Interviewer: The target is the PNT domain of human GA-binding protein alpha chain: AALEGYRKEQERLGIPYDPIQWSTDQVLHWVVWVMKEFSMTDIDLTTLNISGRELCSLNQEDFFQRVPRGEILWSHLELLRKYV

The starting antibody Fv is: VH: EVQLLESGGGLVQPGGSLRLSCAASGFTFSSSDMSWVRQAPGKGLEWVSSIDADSGETYYADSVKGRFTISRDNSKNTLYLQMNSLRAEDTAVYYCARLSDTTVTSSSVTYVWGQGTTVTVSS VL: QAVLTQPASLSASPGASASLTCTLRSGLHTDYRSFYWYQQKPGSPPQYLLRYFADSFKQQGSGVPSRFSGSKDASANAGILLISGLQSEDEADYYCMIEHGDGYVFGGGTKLTVL

In silico complex, binder last:
Amino acid sequence: AALEGYRKEQERLGIPYDPIQWSTDQVLHWVVWVMKEFSMTDIDLTTLNISGRELCSLNQEDFFQRVPRGEILWSHLELLRKYV
Amino acid sequence: EVQLLESGGGLVQPGGSLRLSCAASGFTFSSSDMSWVRQAPGKGLEWVSSIDADSGETYYADSVKGRFTISRDNSKNTLYLQMNSLRAEDTAVYYCARLSDTTVTSSSVTYVWGQGTTVTVSS
Amino acid sequence: QAVLTQPASLSASPGASASLTCTLRSGLHTDYRSFYWYQQKPGSPPQYLLRYFADSFKQQGSGVPSRFSGSKDASANAGILLISGLQSEDEADYYCMIEHGDGYVFGGGTKLTVL
Repeated sequence: AALEGYRKEQERLGIPYDPIQWSTDQVLHWVVWVMKEFSMTDIDLTTLNISGRELCSLNQEDFFQRVPRGEILWSHLELLRKYV
Repeated sequence: EVQLLESGGGLVQPGGSLRLSCAASGFTFSSSDMSWVRQAPGKGLEWVSSIDADSGETYYADSVKGRFTISRDNSKNTLYLQMNSLRAEDTAVYYCARLSDTTVTSSSVTYVWGQGTTVTVSS
Repeated sequence: QAVLTQPASLSASPGASASLTCTLRSGLHTDYRSFYWYQQKPGSPPQYLLRYFADSFKQQGSGVPSRFSGSKDASANAGILLISGLQSEDEADYYCMIEHGDGYVFGGGTKLTVL
């Protein structure tokens, strides 16, 4: 369900399936989409003003230090990367 | 204080070559993506080339692909643009610039441009 | 067809507002990209003004007054630079820029005259 929802958005906008290929704006689009889909209001977007390459280089510990309330984001990212 | 200073411009005949340099200071050059942007006399801004800090990947506008090569020397805090097979339409002021910053810790961001170096391609 | 289109010139009175548009080529979309804005005065290099991605994410250049702001007009497929409380020193060329492909694209620029 969550995977298919964003896959439709990726196809509509031409966003690569593999997050490592995302531009900084595509990372931000993904964060905003997840926030809207899961009714999140507590993510500071400035913490994720990074490229897909940099995003995908973060381990779980580094990600949560950067994004303390990012559990849904982390889980969704793992899902996207698993089913590339 | 953040500064970028270009050099190496001049007058050259069509088909000639020039190498531009850009000396950087006041910021961590080795972690910054860098770009060249040019402006022909009386015209607008045109992105020419960029180089990533981490990967070293290089990117070029179609108009310069195969003729220009961007490079950097992090030990000297210097960005370079090797320009070969120059044409009259390459005549411009060439700016060294930081066009984006993927690391932000505040709501205010500083991007810098150098003062430019002039390249004139004429018979 | 240019990727970004800006009107060549715009005039406005001191104290008024100016709305500078930066229109995307047909087939490109505003809702997943940043618009970067630069100011250039004669004889000087460009200076960064701001980046607008969304109301929830926007950045202001160091020392750039809050009377400069960004937005988008989805119906016009455009990024917008709004300058309120116009001052004579705001007379300049203004360029928008986006990430496009593997690089960047600038608009053609708008010459703003403050009369």

Designer: All structures and outcomes here are computed predictions, with no binding measurements behind them.

Interviewer: With each chain numbered sequentially, heavy and light residues marked H: and L:, and target residues unprefixed, the first trial is L:Asp31Gln, L:Ser34Tyr and L:Phe53Gly. What happens?

Designer: Originally, L:Asp31 forms a salt bridge with Arg12, L:Ser34 hydrogen-bonds to Asp25, and L:Phe53 rests against Asp25, Leu28 and His29. Predicted binding is far weaker. No reliable pose emerges, and the blame cannot be divided among the mutations.

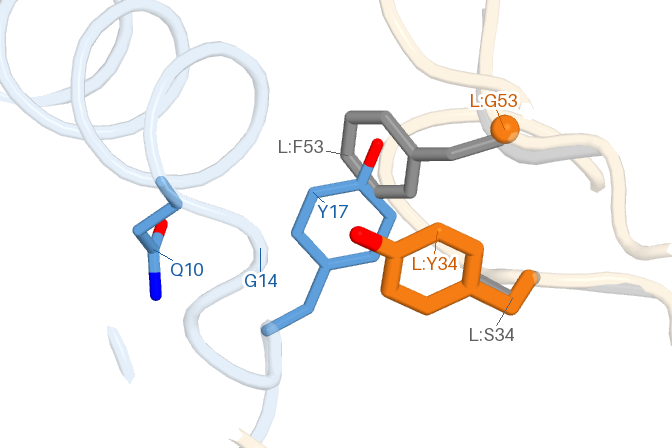
L:Phe53Gly and L:Ser34Tyr near Gln10, Gly14 and Tyr17, with the old binder overlaid on the new pose (old side chains gray, new orange, target blue). Here and below, any dashes link polar atoms that lie close in one sampled model; a bond that most other predictions lack is treated as absent in the text.

Interviewer: What about L:Tyr32Phe, L:Ser34Asp and L:Phe57Trp?

Designer: L:Tyr32 touches Leu13 and His29, L:Ser34 bonds to Asp25, and L:Phe57 sits against Leu28, Leu45, Thr46 and Asn49. The set is predicted to be highly deleterious, leaving the placement uncertain. Repulsion between the new aspartate and Asp25 may contribute.

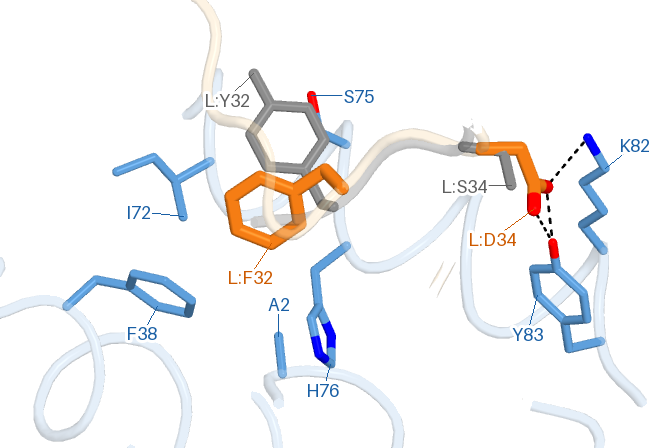
L:Tyr32Phe and L:Ser34Asp near Phe38, Ile72 and His76, with the old binder overlaid on the new pose.

Interviewer: And H:Thr102Tyr with L:Tyr32Pro?

Designer: H:Thr102, in CDR-H3, grazes Thr24, Asn49, Ile50 and Glu54, while L:Tyr32, in CDR-L1, meets Leu13 and His29. The pair is predicted to be neutral and is not kept. The new tyrosine hydrogen-bonds to Ser51 and proline adds Ile15, but L:Asp31 loses its salt bridge, perhaps cancelling the gains.

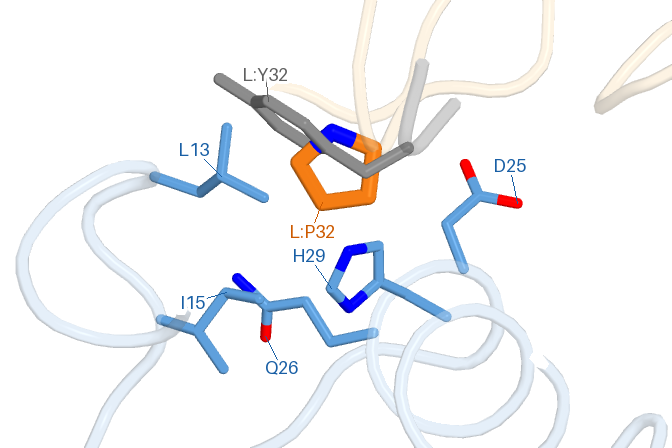
L:Tyr32Pro beside Leu13, Ile15 and His29.

Interviewer: How does L:Phe57Tyr fare?

Designer: This CDR-L2 phenylalanine covers Leu28, Leu45, Thr46 and Asn49. With tyrosine, predicted binding is much weaker, and the pose is unreliable. Only a hydroxyl is added, so this largely nonpolar patch probably lacks either room or a partner for it.

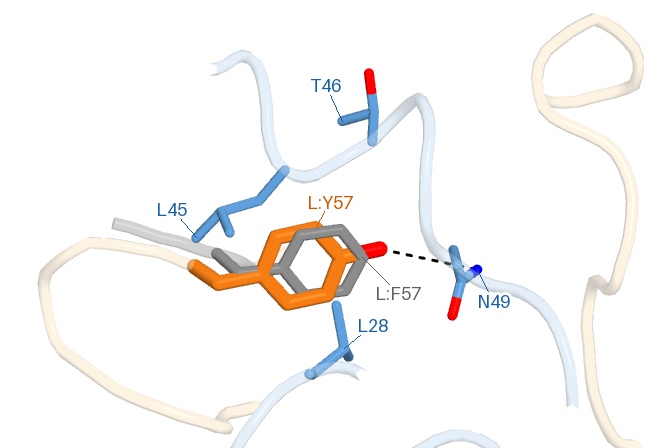
L:Phe57Tyr among Leu28, Leu45, Thr46 and Asn49.

Interviewer: What of L:Phe53Val with L:Phe57Ile?

Designer: Both rings lie against Leu28 and its neighbors. Replacing them is predicted to be very harmful, with no dependable complex. Both replacements are hydrophobic, which suggests that size or flatness also matters at one or both sites.

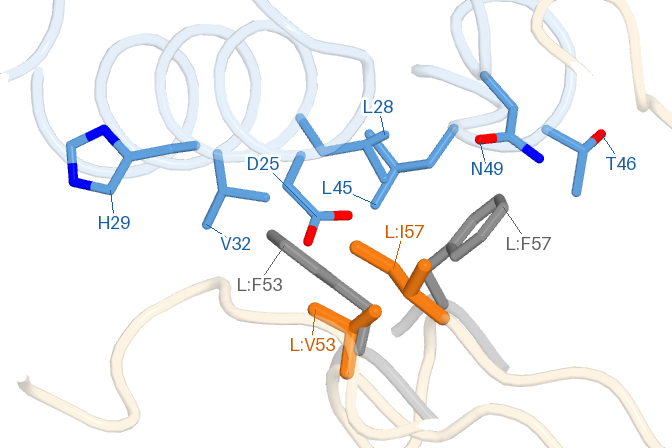
L:Phe57Ile and L:Phe53Val near Leu28, His29, Val32 and Leu45.

Interviewer: And H:Thr103His with L:Arg51Gln?

Designer: H:Thr103 skims Asn49 and Glu54. L:Arg51, a framework residue, makes a salt bridge to Asp25 and a hydrogen bond to Asn49. Predicted binding is far weaker. The new contacts are uncertain, but losing the positive charge beside Asp25 is a plausible cause.

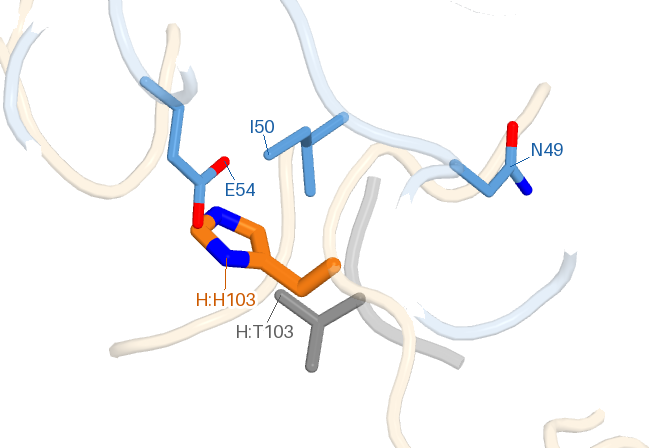
H:Thr103His beside Asn49, Ile50 and Glu54.

Interviewer: What does L:Phe57Gly do?

Designer: It removes the ring over Leu28 and Leu45, and is predicted to be strongly deleterious. No trustworthy pose remains. Taken with the tyrosine result, this suggests the patch needs a closely fitting nonpolar group.

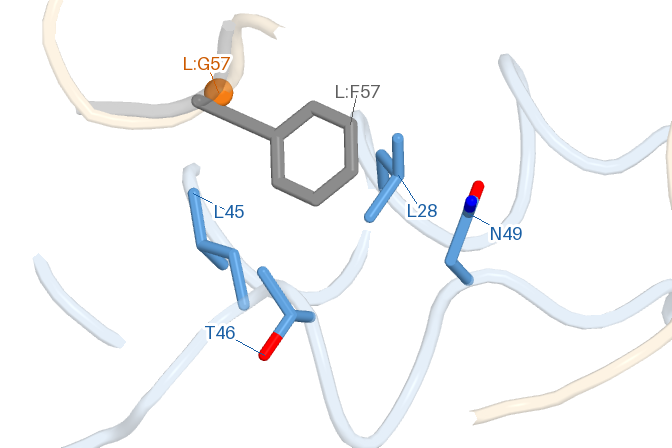
L:Phe57Gly among Leu28, Leu45, Thr46 and Asn49.

Interviewer: And H:Thr103Gly?

Designer: The threonine makes only glancing contact with Asn49 and Glu54. Glycine is predicted to be slightly helpful, and this design becomes the current lead. Its backbone hydrogen-bonds to that of Asn49, perhaps because dropping the branched side chain lets the loop adjust.

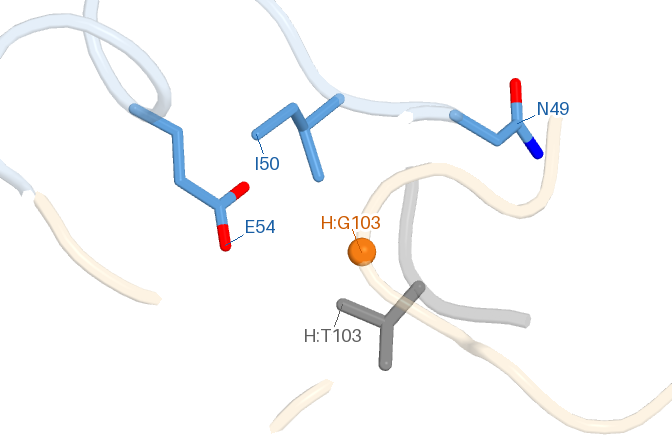
H:Thr103Gly beside Asn49, Ile50 and Glu54.

Interviewer: From there, what about H:Thr102Lys, H:Gly103Tyr and L:Tyr32Pro?

Designer: H:Thr102 now touches Ile50, H:Gly103 bonds to Asn49, and L:Tyr32 contacts Leu13 and His29, also bonding to the Leu13 backbone. Predicted binding is slightly weaker. Lysine pairs with Glu54, tyrosine reaches Ile50, Glu54 and Arg66, and proline adds Ile15 and Gln26. These gains may not repay the lost backbone bonds.

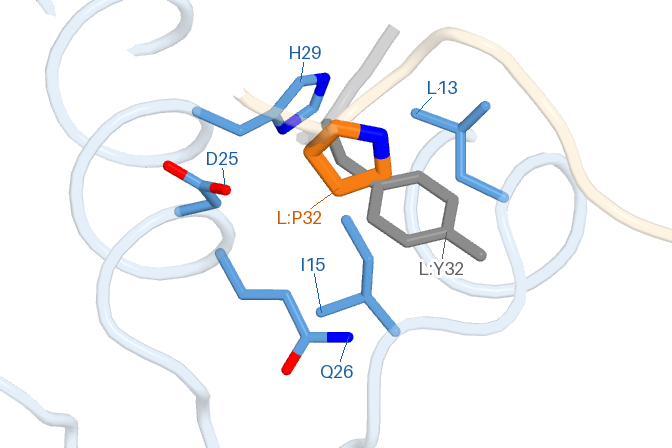
L:Tyr32Pro beside Leu13, Ile15, Gln26 and His29.

Interviewer: How about H:Val104Pro?

Designer: The valine just brushes Thr46. Proline is predicted to be harmless but no improvement, so valine stays. Its ring meets Thr47 and Arg66, contacts that apparently add little.

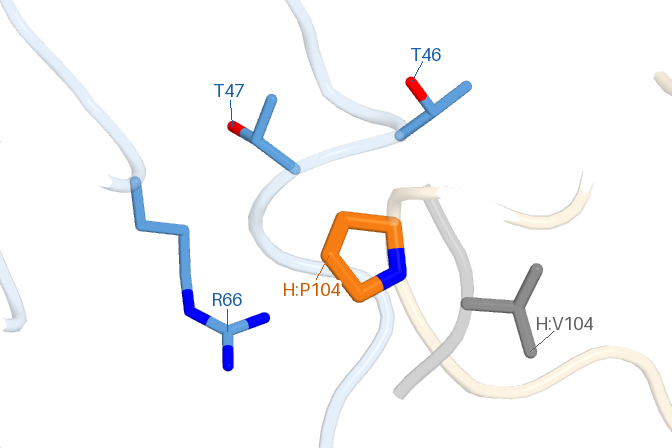
H:Val104Pro near Thr46, Thr47 and Arg66.

Interviewer: What happens with H:Thr110Leu, L:Asp31Glu and L:Tyr32Pro?

Designer: H:Thr110 has no consistent target contact. L:Asp31 pairs with Arg12 and touches Leu13 but lies near the like-charged Glu9, while L:Tyr32 holds Leu13 and His29. Predicted binding is stronger, and all three enter the current lead. Leucine makes no lasting contact, glutamate only grazes Leu13, and proline spreads across Leu13, Ile15, Gln26 and His29. Broader packing or less repulsion might help, but the Arg12 bridge and the H:Gly103 bond disappear, so the contacts don't fully explain it.

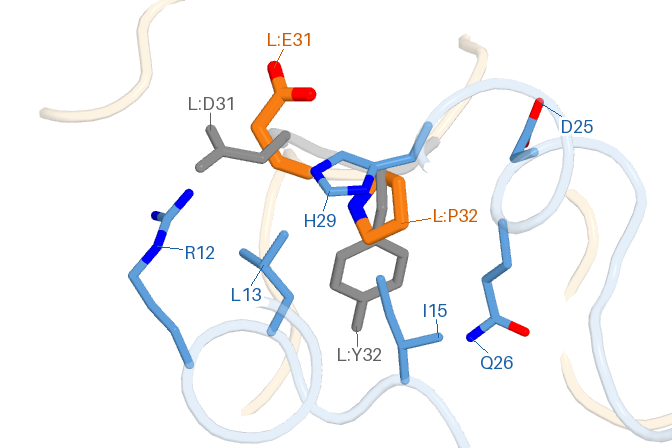
L:Tyr32Pro and L:Asp31Glu near Arg12, Leu13, Ile15 and His29.

Interviewer: And H:Thr102Leu with L:Arg51Asn?

Designer: H:Thr102 here hydrogen-bonds to Thr24 and touches Ile50 and Ser51, while L:Arg51 links Asp25 and Asn49. The pair is predicted to be very harmful, giving no credible pose. Leucine lacks the hydroxyl and asparagine the charge, and either loss could matter.

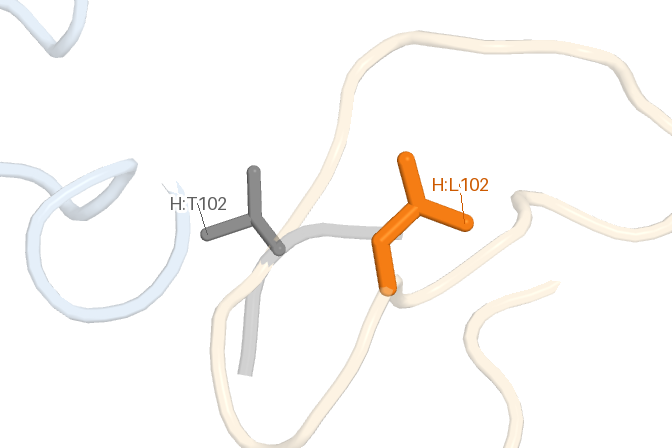
H:Thr102Leu, with the old binder overlaid on the new pose and no target residue close enough to draw.

Interviewer: What about L:Glu31Leu, L:Ser34Tyr and L:Phe57Ile?

Designer: L:Glu31 skims Leu13, L:Ser34 bonds to Asp25, and L:Phe57 covers the Leu28 patch. Predicted binding is much weaker, and the arrangement is uncertain. Crowding at Asp25 and removal of the phenylalanine ring are both possible causes.

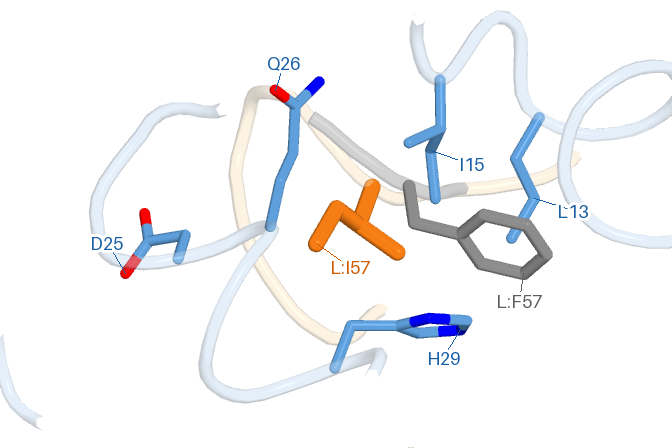
L:Phe57Ile near Leu13, Ile15 and His29, with the old binder overlaid on the new pose.

Interviewer: And L:Arg51Asn with L:Phe57Val?

Designer: Both original residues contact Asn49, with arginine also holding Asp25 and phenylalanine the leucines. This is predicted to be severely deleterious. No pose is convincing, and presumably the shorter side chains cannot reach those partners.

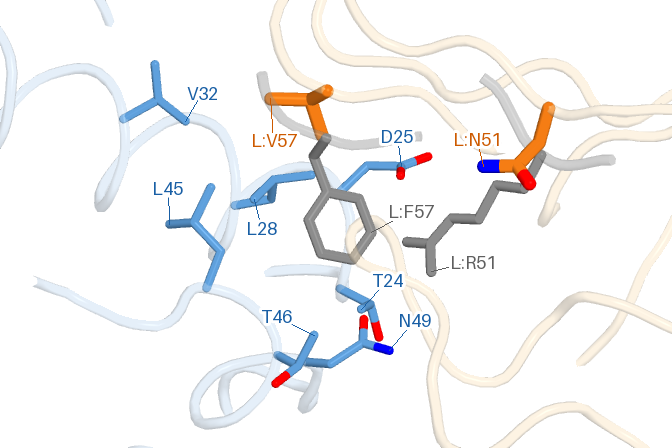
L:Phe57Val and L:Arg51Asn near Asp25, Leu28, Leu45 and Asn49.

Interviewer: How does L:Phe53Leu do?

Designer: This CDR-L2 ring lies across Asp25, Leu28 and His29. With leucine, predicted binding is slightly weaker. It keeps Asp25 and Leu28 but loses His29, suggesting that the ring's wider reach adds a little.

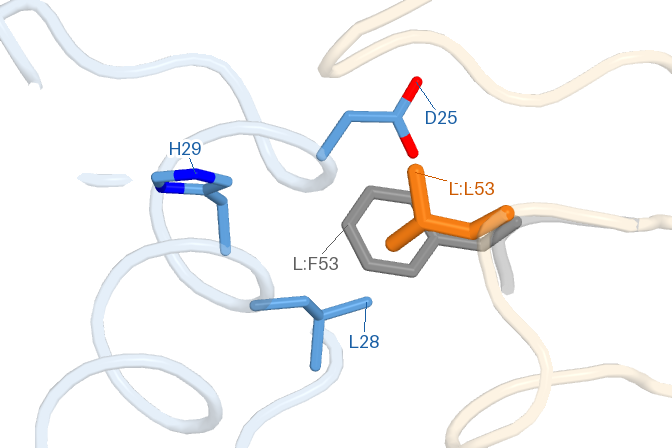
L:Phe53Leu against Asp25, Leu28 and His29.

Interviewer: What of H:Glu57Asp with L:Pro32Asn?

Designer: H:Glu57, in CDR-H2, hardly reaches Arg53, and L:Pro32 contacts Leu13, Ile15, Gln26 and His29. The pair is predicted to be slightly beneficial and joins the current lead. Aspartate remains marginal, and asparagine keeps Leu13 and His29. Nearby, L:Glu31 gains a salt bridge to Arg12, and both it and L:His29 settle against Leu13, possibly because the loop is freer without proline.

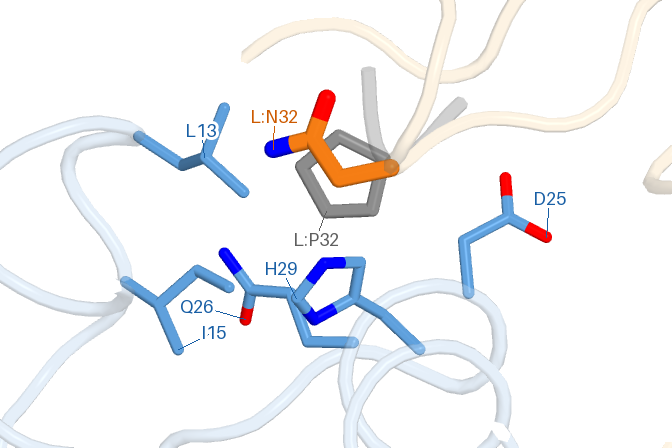
L:Pro32Asn beside Leu13, Ile15, Gln26 and His29.

Interviewer: And L:Arg51Met?

Designer: The arginine still joins Asp25 and Asn49. Predicted binding is far weaker with methionine, and no reliable complex forms. Methionine is long but uncharged, so this single mutation points to arginine's charge and hydrogen bonding as what counts.

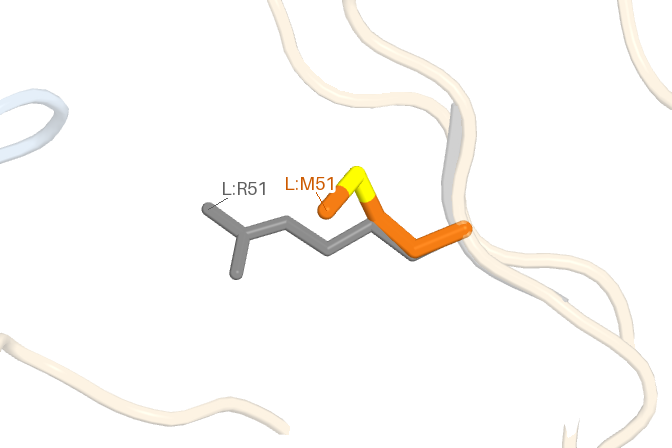
L:Arg51Met, with the old binder overlaid on the new pose and no target residue within drawing range.

Interviewer: What does L:Asn32Pro do alone?

Designer: The asparagine touches Leu13 and His29. Reverting is predicted to be slightly harmful. Proline recovers Ile15 and Gln26, but L:Glu31 loses its Arg12 bridge and L:His29 leaves Leu13. Asparagine's small advantage probably comes through its neighbors.

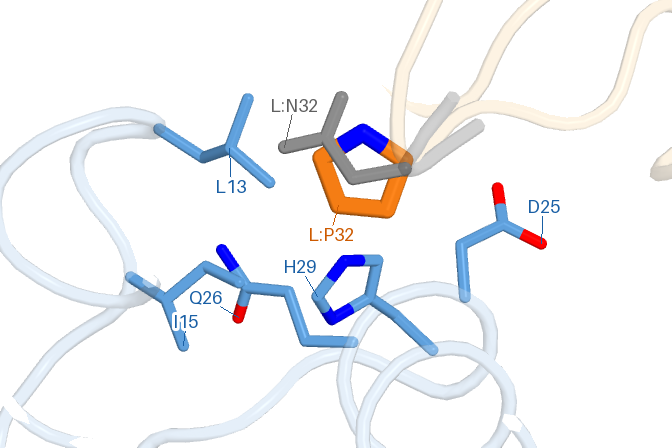
L:Asn32Pro beside Leu13, Ile15, Gln26 and His29.

Interviewer: And H:Thr102Lys together with L:Asn32Pro?

Designer: H:Thr102 bonds to Thr24 and touches Ile50, while L:Asn32 meets Leu13 and His29. Predicted binding is weaker. Lysine lies against Glu54 without a salt bridge, and CDR-L1 again loses contacts at Arg12 and Leu13. The drop exceeds that of proline alone, suggesting that threonine's contacts are useful.

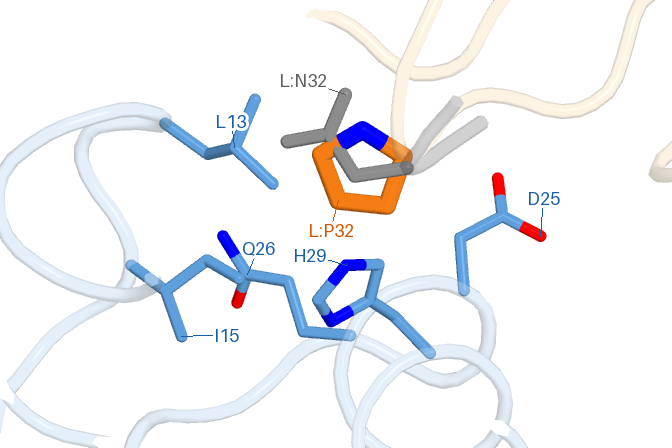
L:Asn32Pro near Leu13, Ile15, Asp25 and His29.

Interviewer: Which design is best overall?

Designer: The one carrying H:Glu57Asp, H:Thr103Gly, H:Thr110Leu, L:Asp31Glu and L:Tyr32Asn. Its predicted binding is far stronger than the starting design's, with moderate confidence in the interface. Its sequence is: VH: EVQLLESGGGLVQPGGSLRLSCAASGFTFSSSDMSWVRQAPGKGLEWVSSIDADSGDTYYADSVKGRFTISRDNSKNTLYLQMNSLRAEDTAVYYCARLSDTGVTSSSVLYVWGQGTTVTVSS VL: QAVLTQPASLSASPGASASLTCTLRSGLHTENRSFYWYQQKPGSPPQYLLRYFADSFKQQGSGVPSRFSGSKDASANAGILLISGLQSEDEADYYCMIEHGDGYVFGGGTKLTVL

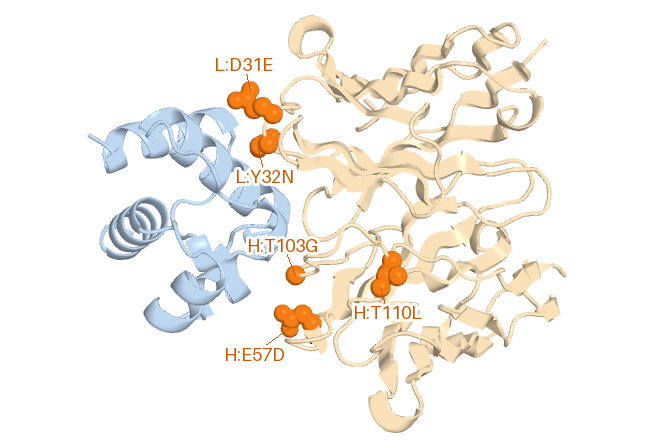
The final complex, with the target pale blue, the binder pale orange and the mutated side chains as orange spheres.

Interviewer: What does this target want from a binder?

Designer: The predictions favor a light-chain core, with positively charged L:Arg51 facing Asp25 and Asn49, and the nonpolar ring of L:Phe57 over Leu28 and Leu45. L:Phe53 supports them, with leucine a slightly poorer substitute. Small, polar L:Ser34 appears to suit Asp25, though it never changes alone.

Around that core, they modestly favor glycine at H:103, threonine at H:102, and asparagine at L:32 beside an acidic L:31 that can reach Arg12. They argue against removing the charge at L:51, shrinking L:Phe57 or giving it a hydroxyl, and, less certainly, placing bulky or acidic residues at L:34.